How does a small, soluble protein hold on to a site made largely of greasy side chains, with charges and exposed backbone scattered among them? It has to cover the hydrocarbon while offering partners to any polar groups it takes away from water. That is the problem posed by the Coenzyme Q-binding protein COQ10 START domain-containing protein from Phenylobacterium.

The target sequence is: MKLSLAVLAAAGLASGASGALAQAYEAAPVVHAEATSGSAASVSASMDVAAPPAVVFATLRDCEHATSFMPRLISCKVLQKGPGDRWEIREHRLKGGLLKSEMRNVFRADFDAPRSLSFHRVAGDWKTSQGQWRLTPIDGGKGSHVAYHTDVAVNGPVPVSMVRSAVAKGMPEAMLALRRESVARAGRDKRS

The starting design, a 63-residue minibinder, is: PINFPGLTVELSRAPDGTRLVTLFFHEDDRDYVFTFPFPGDDKEEATSYMLDDLFLILFYSAR

Predicted complex (target, then binder):
Amino acid sequence: MKLSLAVLAAAGLASGASGALAQAYEAAPVVHAEATSGSAASVSASMDVAAPPAVVFATLRDCEHATSFMPRLISCKVLQKGPGDRWEIREHRLKGGLLKSEMRNVFRADFDAPRSLSFHRVAGDWKTSQGQWRLTPIDGGKGSHVAYHTDVAVNGPVPVSMVRSAVAKGMPEAMLALRRESVARAGRDKRS
Amino acid sequence: PINFPGLTVELSRAPDGTRLVTLFFHEDDRDYVFTFPFPGDDKEEATSYMLDDLFLILFYSAR
């Protein structure tokens, strides 16, 4: 009786530790949005991913295959490369909703592999937009804590509650797409 | 369901027959009006679609 109880308790503790990591890797992304000033908004999101920072970074950097996992992305093109692969000028073409046809965004991406990818818009017709992905190793480097932040200027007045609802609806899907692709790539790397 | 206290959704048609959705939203003593084409007849689906467009702007820093 005591021996059986001790074995169950030990197994439970081991399962609890593994269960906590598994729960973290499956937890919904944490998302927050707020109005910052005038027509500006701030978006933050974070999640844990069961892939090393280098794999997550490579997923974020992969322009050629981004259309397979990035929401509403029609194409990604590298227009210009910086020396030492430290930065690129990229073009995104995006499928709009029923209101809008195709949208185009040209931005600069600055790479600090595997820790961060920073970006800002290059085209001058819009208010400034900038953001960053930051990757922190967890689980002894087998996983990543992924943090995203962007500041955007919205065109025209928009209710704060509508901005929050749009972000709450769409940002988790974008984060989960990154998680899914990064985990898939990490699995392929192990098999090779 | 989407939580928008103060939201009213109306369905209509343009002169050319195109289905339209108008969102009326009141917040902080301001009125907001958004009108867009939408081929369906479900008001909640139309609201959800409008939020998807707004998210693309916020996420990709579009126009």
């Amino acid at each position: 009786m005591k021996l059986s109880l001790a074995v169950l308790a030990a197994a439970g503790l081991a399962s609890g530790a593994s269960g906590a990591l598994a729960q973290a890797y499956e937890a919904a992304p944490v998302v927050h949005a707020e109005a910052t000033s005038g027509s500006a908004a701030s978006v933050s999101a974070s999640m844990d991913v069961a892939a090393p920072p280098a794999v997550v970074f490579a997923t974020l950097r992969d322009c050629e295959h981004a259309t397979s996992f990035m929401p509403r992305l029609i194409s990604c093109k590298v227009l210009q490369k910086g020396p030492g692969d430290r930065w690129e000028i990229r073009e995104h073409r995006l499928k709009g909703g029923l209101l809008k046809s195709e949208m185009r965004n040209v931005f600069r991406a600055d790479f600090d592999a595997p820790r961060s990818l920073s970006f800002h818009r290059v085209a001058g017709d819009w208010k400034t937009s900038q953001g960053q992905w930051r990757l922190t190793p967890i689980d002894g480097g087998k996983g990543s804590h992924v943090a995203y932040h962007t500041d955007v200027a919205v065109n025209g007045p928009v209710p704060v509650s509508m901005v929050r609802s749009a972000v709450a609806k769409g940002m988790p899907e974008a984060m989960l797409a990154l998680r899914r692709e990064s985990v898939a790539r990490a699995g392929r790397d192990k098999r090779s | 369901p989407i939580n928008f206290p103060g939201l009213t959704v109306e369905l209509s048609r343009a002169p050319d027959g195109t289905r339209l959705v108008t969102l009326f939203f009141h917040e902080d003593d301001r009125d907001y009006v958004f009108t867009f084409p939408f081929p369906g007849d479900d008001k909640e689906e139309a609201t959800s679609y409008m939020l998807d467009d707004l998210f693309l702007i916020l996420f990709y820093s579009a126009r």

Every structure and outcome here is computed, and none has been confirmed by experiment. Each variant is compared with the parent, meaning the best design so far.

Would the Phe4Ile variant bind less well than its parent? No, it is predicted to bind better. In a binder loop, Phe4 rests against the target's helical Ser161, Met162 and Ser165. Isoleucine keeps only the serines, so the contacts alone don't explain the gain, though a smaller hydrophobic group may fit more comfortably. The mutation carries forward.

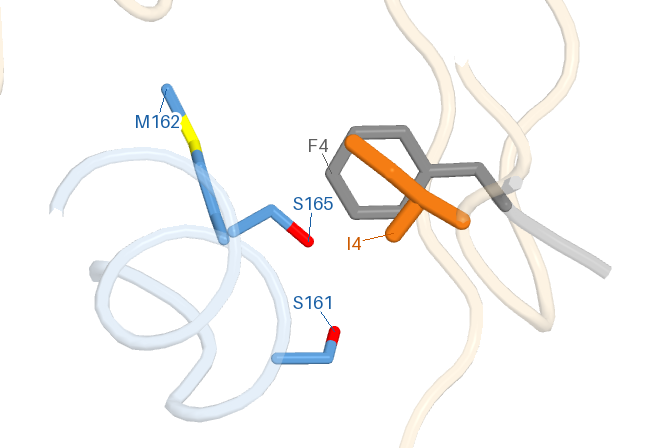
Phe4Ile, with the old side chain in gray, the new one in orange, and target residues Ser161, Met162 and Ser165 in blue. Each close-up shows one of several predicted models, with close polar atoms joined by dashes; only those that persist from model to model count as bonds in the text.

What's the call on Tyr60Ile: keep, cut or indifferent? Cut, as predicted binding worsens. Tyr60, on the binder's helix, lies against target Met70, His92 and Leu94. It also hydrogen-bonds to the target's Pro71 backbone and, through its own backbone, to Asn105. Isoleucine retains only Leu94, probably because it lacks the reach of the ring and its hydroxyl.

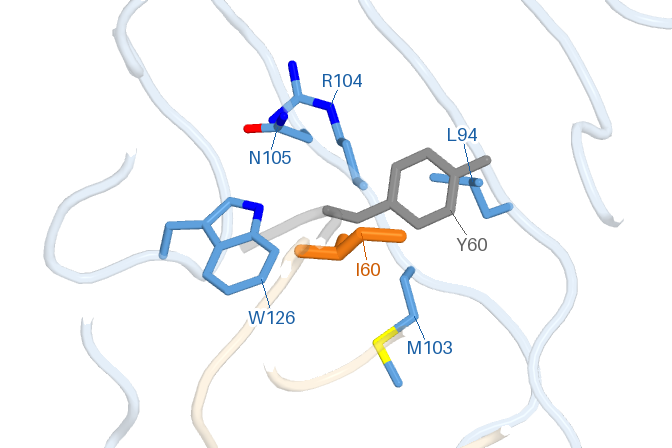
Tyr60Ile near target Leu94, Met103 and Asn105, with the old binder laid onto the new pose.

What should we expect Tyr32Val with Ser61Leu to do to binding? Probably weaken it greatly. In the parent, Tyr32 reaches from the third strand to cover target Pro157, Val158 and Pro159, while Ser61, just past the helix, only grazes the target. The variant has no reliable modelled pose. Lost ring contact or crowding by leucine could be responsible.

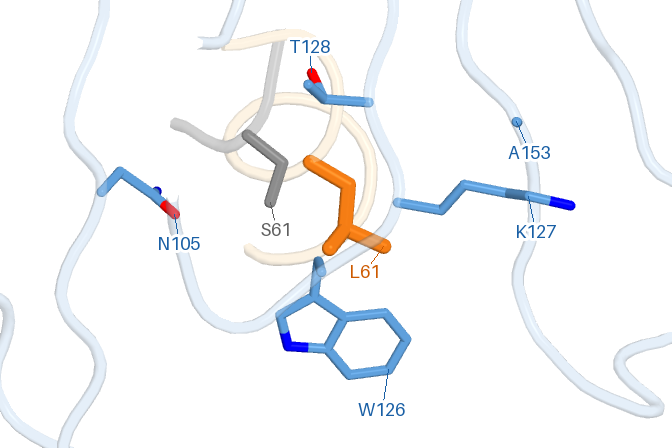
Ser61Leu near target Asn105, Trp126 and Thr128, with the variant laid onto the earlier design's pose.

Would a variant carrying Phe59Asn and Tyr60Arg bind less well than the parent? Yes, far less well, by prediction. The parent's Phe59 nestles against target Trp133, Met171 and Ala174, and its Tyr60 against target Met70, His92 and Leu94. The variant cannot be placed with confidence, plausibly because an amide and a positive charge suit these mostly oily surroundings poorly.

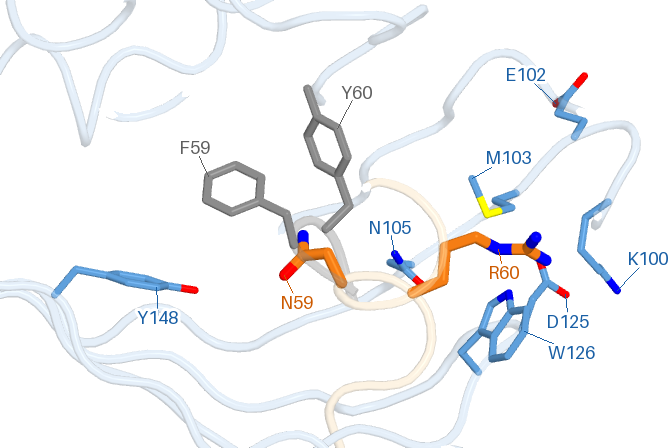
Phe59Asn and Tyr60Arg near target Met103, Asn105, Trp126 and Tyr148, with the variant laid onto the earlier design's pose.

Is Ile4Gln with Glu27Asn one to keep, cut or shrug at? Cut, since modelled binding weakens. Glu27, on the binder's second strand, hydrogen-bonds to the backbone of target Val160 and Ser161 and to the serine's side chain. The shorter, neutral asparagine bonds to the target's Pro157 backbone instead. Gln4 gains a hydrogen bond to target Ser165, but the binder's Tyr32 and Phe34 slip off target Pro159.

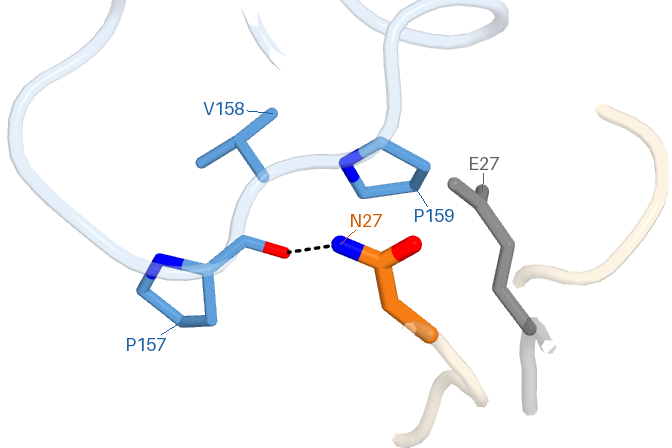
Glu27Asn beside target Pro157, Val158 and Pro159, with the old binder laid onto the new pose.

What, if anything, would Ile4Ser with Leu56Val do to binding? The prediction is a weaker hold. Ser4 merely brushes target Ser161 and leaves Ser165. On the binder's helix, Val56 still meets target Arg72 but loses Pro71. Both mutations remove hydrophobic surface, and either could account for the drop.

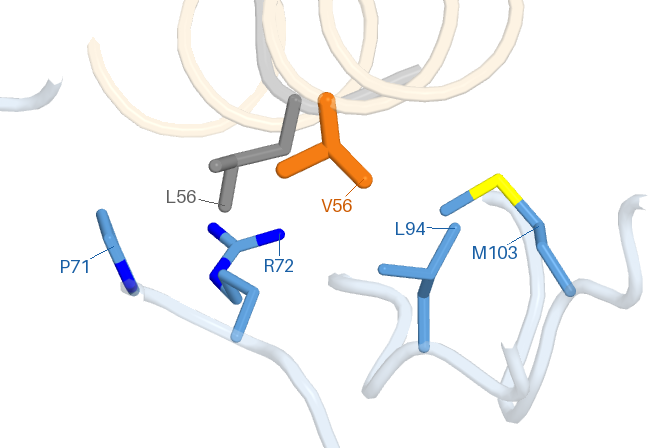
Leu56Val among target Pro71, Arg72, Leu94 and Met103.

Would Ala62Met bind less well than the parent? No, it is expected to bind about as well. Ala62, in the binder's tail, touches target Thr150, and methionine extends to target Phe119, Ser129 and Gln130 too. The cost of ordering a flexible side chain may cancel the extra contact. The parent stays as it is.

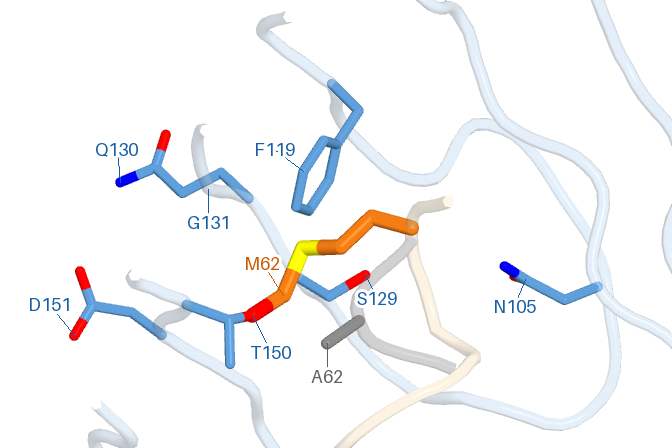
Ala62Met with target Phe119, Ser129, Gln130 and Thr150.

Keep, cut or indifferent for Tyr32Ile with Asp53Tyr? Cut, because computed binding declines. Asp53, on the binder's helix, forms a salt bridge with target Arg72 and hydrogen bonds to the backbone of target Leu98 and Leu99. Tyrosine trades these for packing against target Gly96, Leu99 and Met103. Meanwhile Ile32 holds target Pro159 but misses Pro157 and Val158, so the blame may be shared.

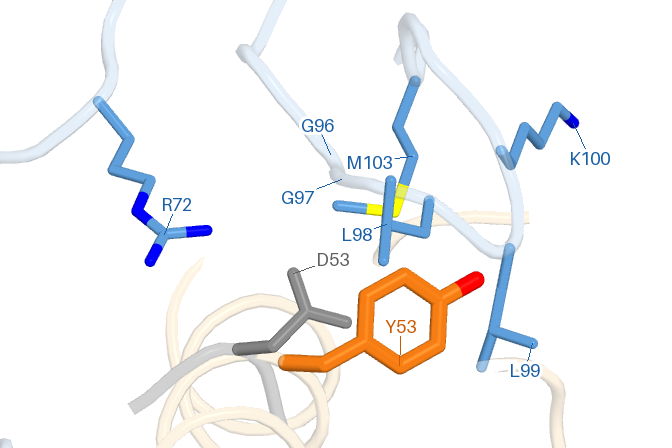
Asp53Tyr with target Arg72, Met103 and the loop from Gly96 to Lys100.

How might Ile4Asn with Tyr32Ile change binding? It is predicted to fall sharply. No dependable pose emerges, so the new contacts are unknown. The mutations replace a hydrophobic group beside target Ser161 and Ser165 and a ring over target Pro157 to Pro159, perhaps loosening neighboring holds at once.

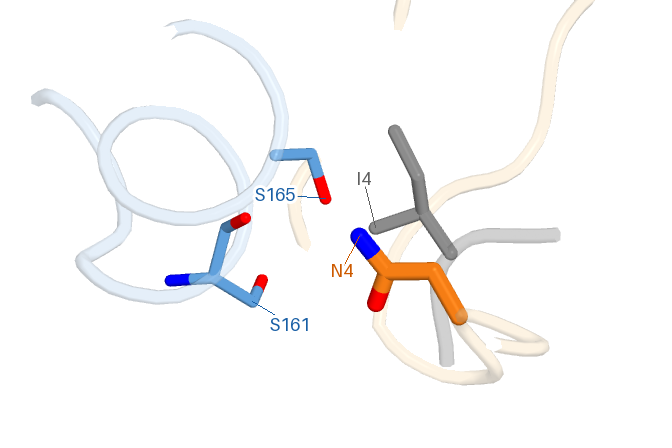
Ile4Asn near target Ser161 and Ser165, with the variant laid onto the earlier design's pose.

Would Ser61Gly leave the binder holding on less well? No, it is predicted to bind far better. Ser61 hardly reaches target Asn105, Arg121 and Trp126, whereas the glycine backbone hydrogen-bonds to that arginine. Glycine allows backbone angles that other residues resist, which may help the chain turn as it leaves the helix. Elsewhere, binder Asp52 gains a salt bridge to target Arg72, and binder Phe36 meets target Leu99. This variant becomes the parent.

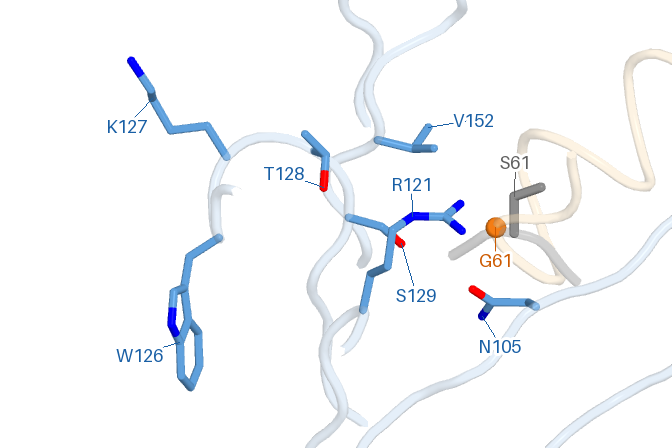
Ser61Gly with target Asn105, Arg121 and Trp126.

What's the verdict on Phe25Pro with Tyr49Val: keep, cut or indifferent? Cut, with a large predicted loss. Phe25, on the binder's second strand, covers target Pro159 and Met162. Proline makes no lasting contact, and the nearby binder Glu27 lets go of target Pro159 and Val160. On the helix, Val49 actually sits more firmly on target Leu98 than tyrosine does. Proline, lacking a backbone NH, may distort the strand, though its effect is not isolated.

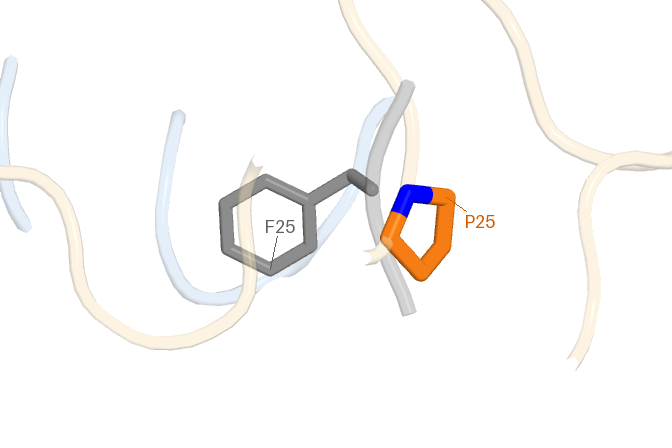
Phe25Pro, with the old binder laid onto the new pose and no target residue close enough to draw.

What would you expect from Leu23Phe with Arg63Asp? Stronger binding, according to the prediction. At the binder's last position, arginine puts a positive charge beside target Arg121. Aspartate turns that into a salt bridge and keeps the backbone hydrogen bond with target Arg104. On the second strand, Leu23 only skims target Met162, while phenylalanine settles against target Leu98. Either could help, and both carry forward.

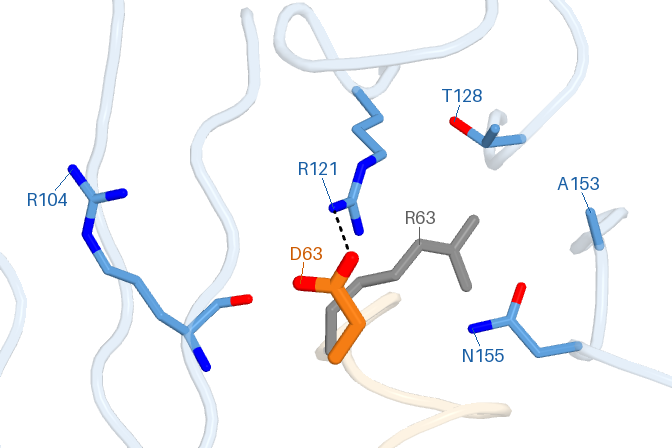
Arg63Asp with target Arg104, Arg121 and Thr128.

Would the Phe55Met variant bind less well than this parent? Yes, its modelled binding is weaker. From the binder's helix, Phe55 lies on a target helix at Ala166, Gly170, Met171 and Ala174. Methionine loses both alanines. The small target residues seem to leave a hollow that a flat ring fills better than a flexible chain.

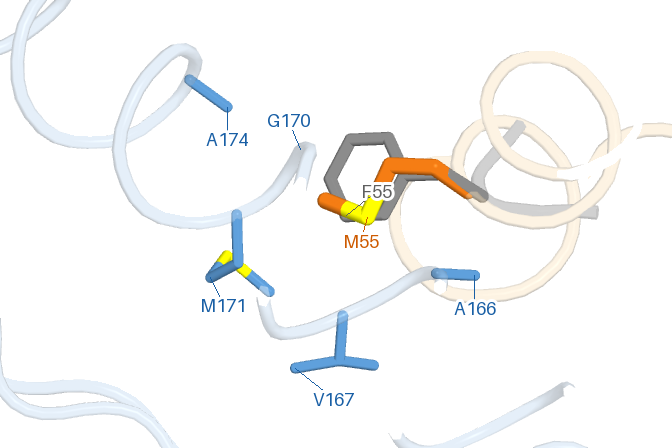
Phe55Met against target Ala166, Gly170, Met171 and Ala174.

Should Phe55Tyr be kept or cut, or does it make no difference? Cut, as predicted binding is far worse. The ring keeps target Ala166, Gly170 and Met171 but loses Ala174, and the binder's Phe59 parts from target Met70 and Trp133. The added hydroxyl probably finds neither room nor a polar partner here.

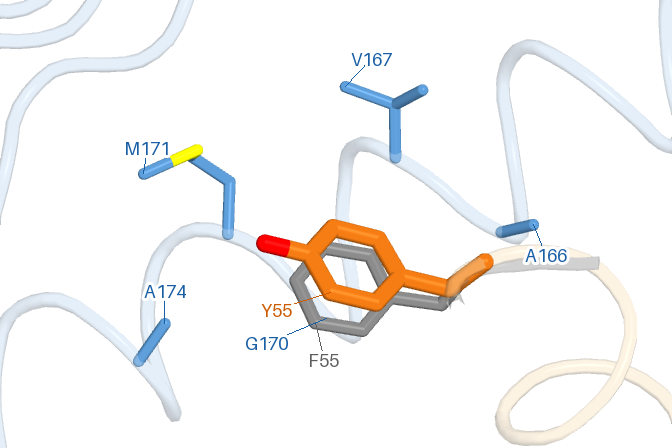
Phe55Tyr beside target Ala166, Val167, Gly170, Met171 and Ala174.

What is Phe55Leu likely to do to binding? It is computed to weaken it a great deal. Leucine touches target Ala166, Val167 and Gly170 but falls short of Met171 and Ala174, and the binder's strands lose some contact around target Pro159. Taken with methionine and tyrosine, this suggests that the spot favors phenylalanine's length, flatness and nonpolar tip together.

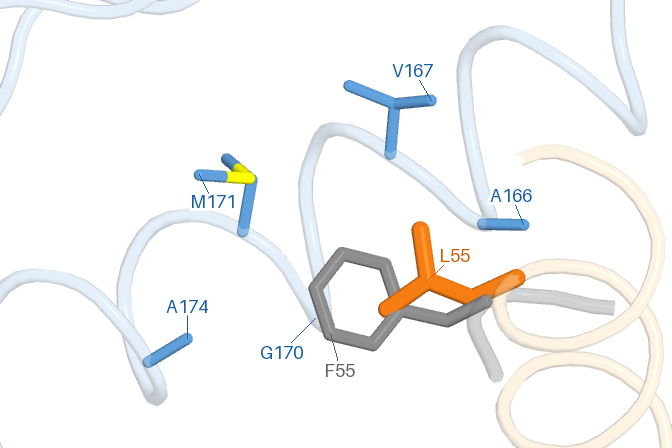
Phe55Leu with target Ala166, Val167, Gly170, Met171 and Ala174.

Would Phe59Leu with Tyr60Phe bind less well than the parent? Yes, predicted binding drops steeply. The parent's Phe59 is surrounded by target Met70, Trp133, Tyr148, Met171 and Ala174, whereas leucine just grazes Tyr148 and Met171. Phe60 keeps target Leu94 and Asn105 but loses His92 and, having no hydroxyl, the bond to the target's Pro71 backbone. An underfilled pocket and a missing hydrogen bond may both contribute.

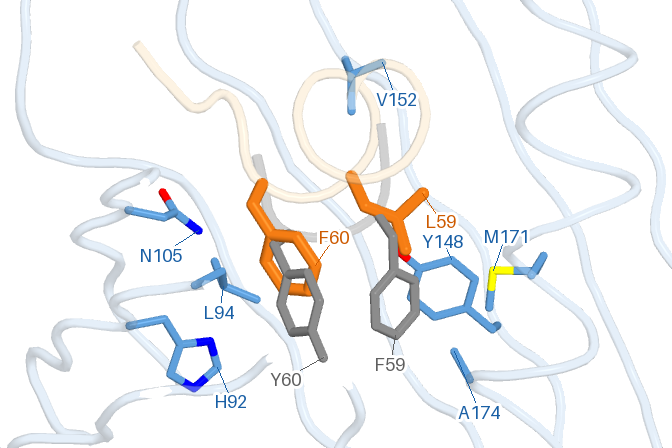
Phe59Leu and Tyr60Phe among target His92, Leu94, Asn105, Tyr148 and Met171.

How would you call Glu27Lys with Leu51Ile: keep, cut or indifferent? Cut, for modelled binding worsens. On the binder's helix, Ile51 meets target Ser165, Ala166 and Lys169 just as leucine does. Lys27, however, abandons the hydrogen bonds to target Val160 and Ser161 for the backbone of target Val158. That makes it the likelier cause, since the free NH groups at the start of a helix generally suit a carboxylate better than lysine or asparagine.

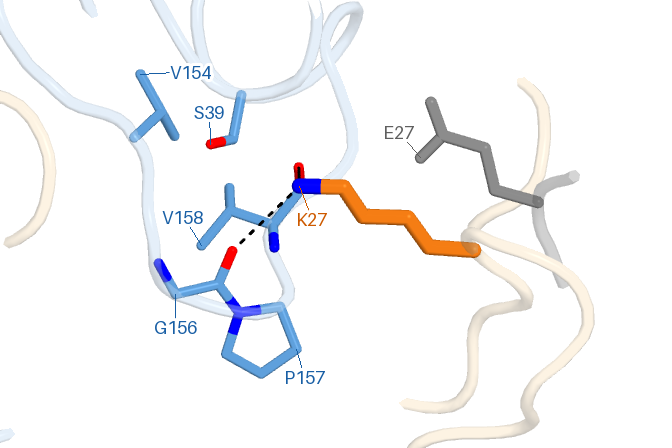
Glu27Lys near target Gly156, Pro157 and Val158, with the old binder laid onto the new pose.

What effect, if any, should Phe25Val with Phe38Tyr have? Binding is expected to strengthen. Val25 keeps target Pro159 and gives up Met162, while Tyr38, in a binder loop, leans on target Leu98 as phenylalanine does. These contacts offer no clear reason for the gain. Valine, unlike proline, favors strands, and tyrosine may suit a partly exposed spot, but neither is tested alone. Both mutations are kept.

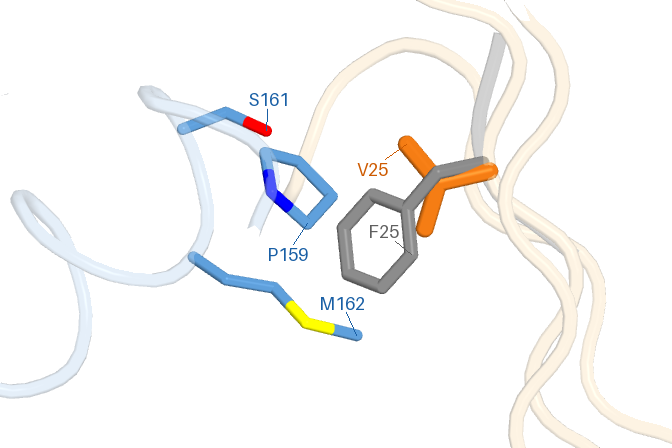
Phe25Val with target Pro159, Ser161 and Met162.

That variant is the best overall, combining Phe4Ile, Leu23Phe, Phe25Val, Phe38Tyr, Ser61Gly and Arg63Asp. It is predicted to bind far better than the start, with a confidently modelled interface.

Its sequence is: PINIPGLTVELSRAPDGTRLVTFFVHEDDRDYVFTFPYPGDDKEEATSYMLDDLFLILFYGAD

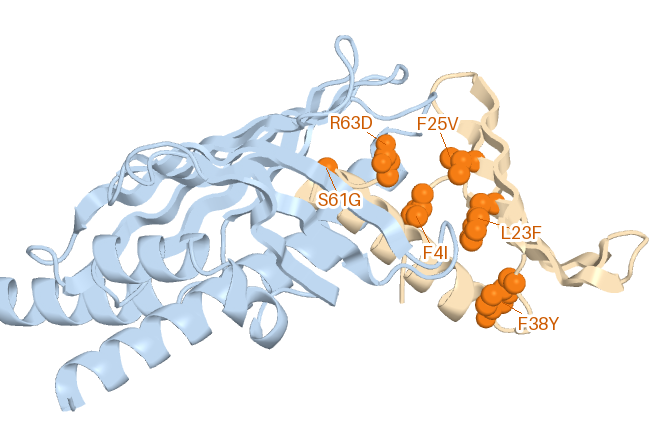
The whole final complex, with the target in pale blue, the binder in pale orange and the side chains that differ from the start as orange spheres.

Against this target, the predictions favor a binder helix bearing well-fitted aromatic rings: Phe55 over target Gly170 and Ala174, Phe59 beside target Trp133 and Met171, and Tyr60 within hydrogen-bonding reach of target Pro71. After the helix, they favor glycine at binder position 61. They also favor acids where the target offers backbone NH groups or arginines, with Glu27 at target Val160 and Ser161, Asp53 between target Arg72 and the Leu98 loop, and Asp63 at target Arg121. Tyr32 and compact hydrophobic residues at binder positions 4 and 25 cover the target's stretch from Pro157 to Ser165. The evidence is most direct for binder positions 4, 55, 60 and 61, which are each changed alone, while the rest comes from paired mutations.

The predictions argue against shrinking the binder's rings at 32, 55, 59 and 60, adding a hydroxyl at 55, putting polar residues at 4 or proline at 25, and placing positive charge at 27 or 63. Extra bulk at 62 brings no clear benefit. What they reward is a close hydrophobic fit, acids with partners, and a backbone free to turn where the helix ends.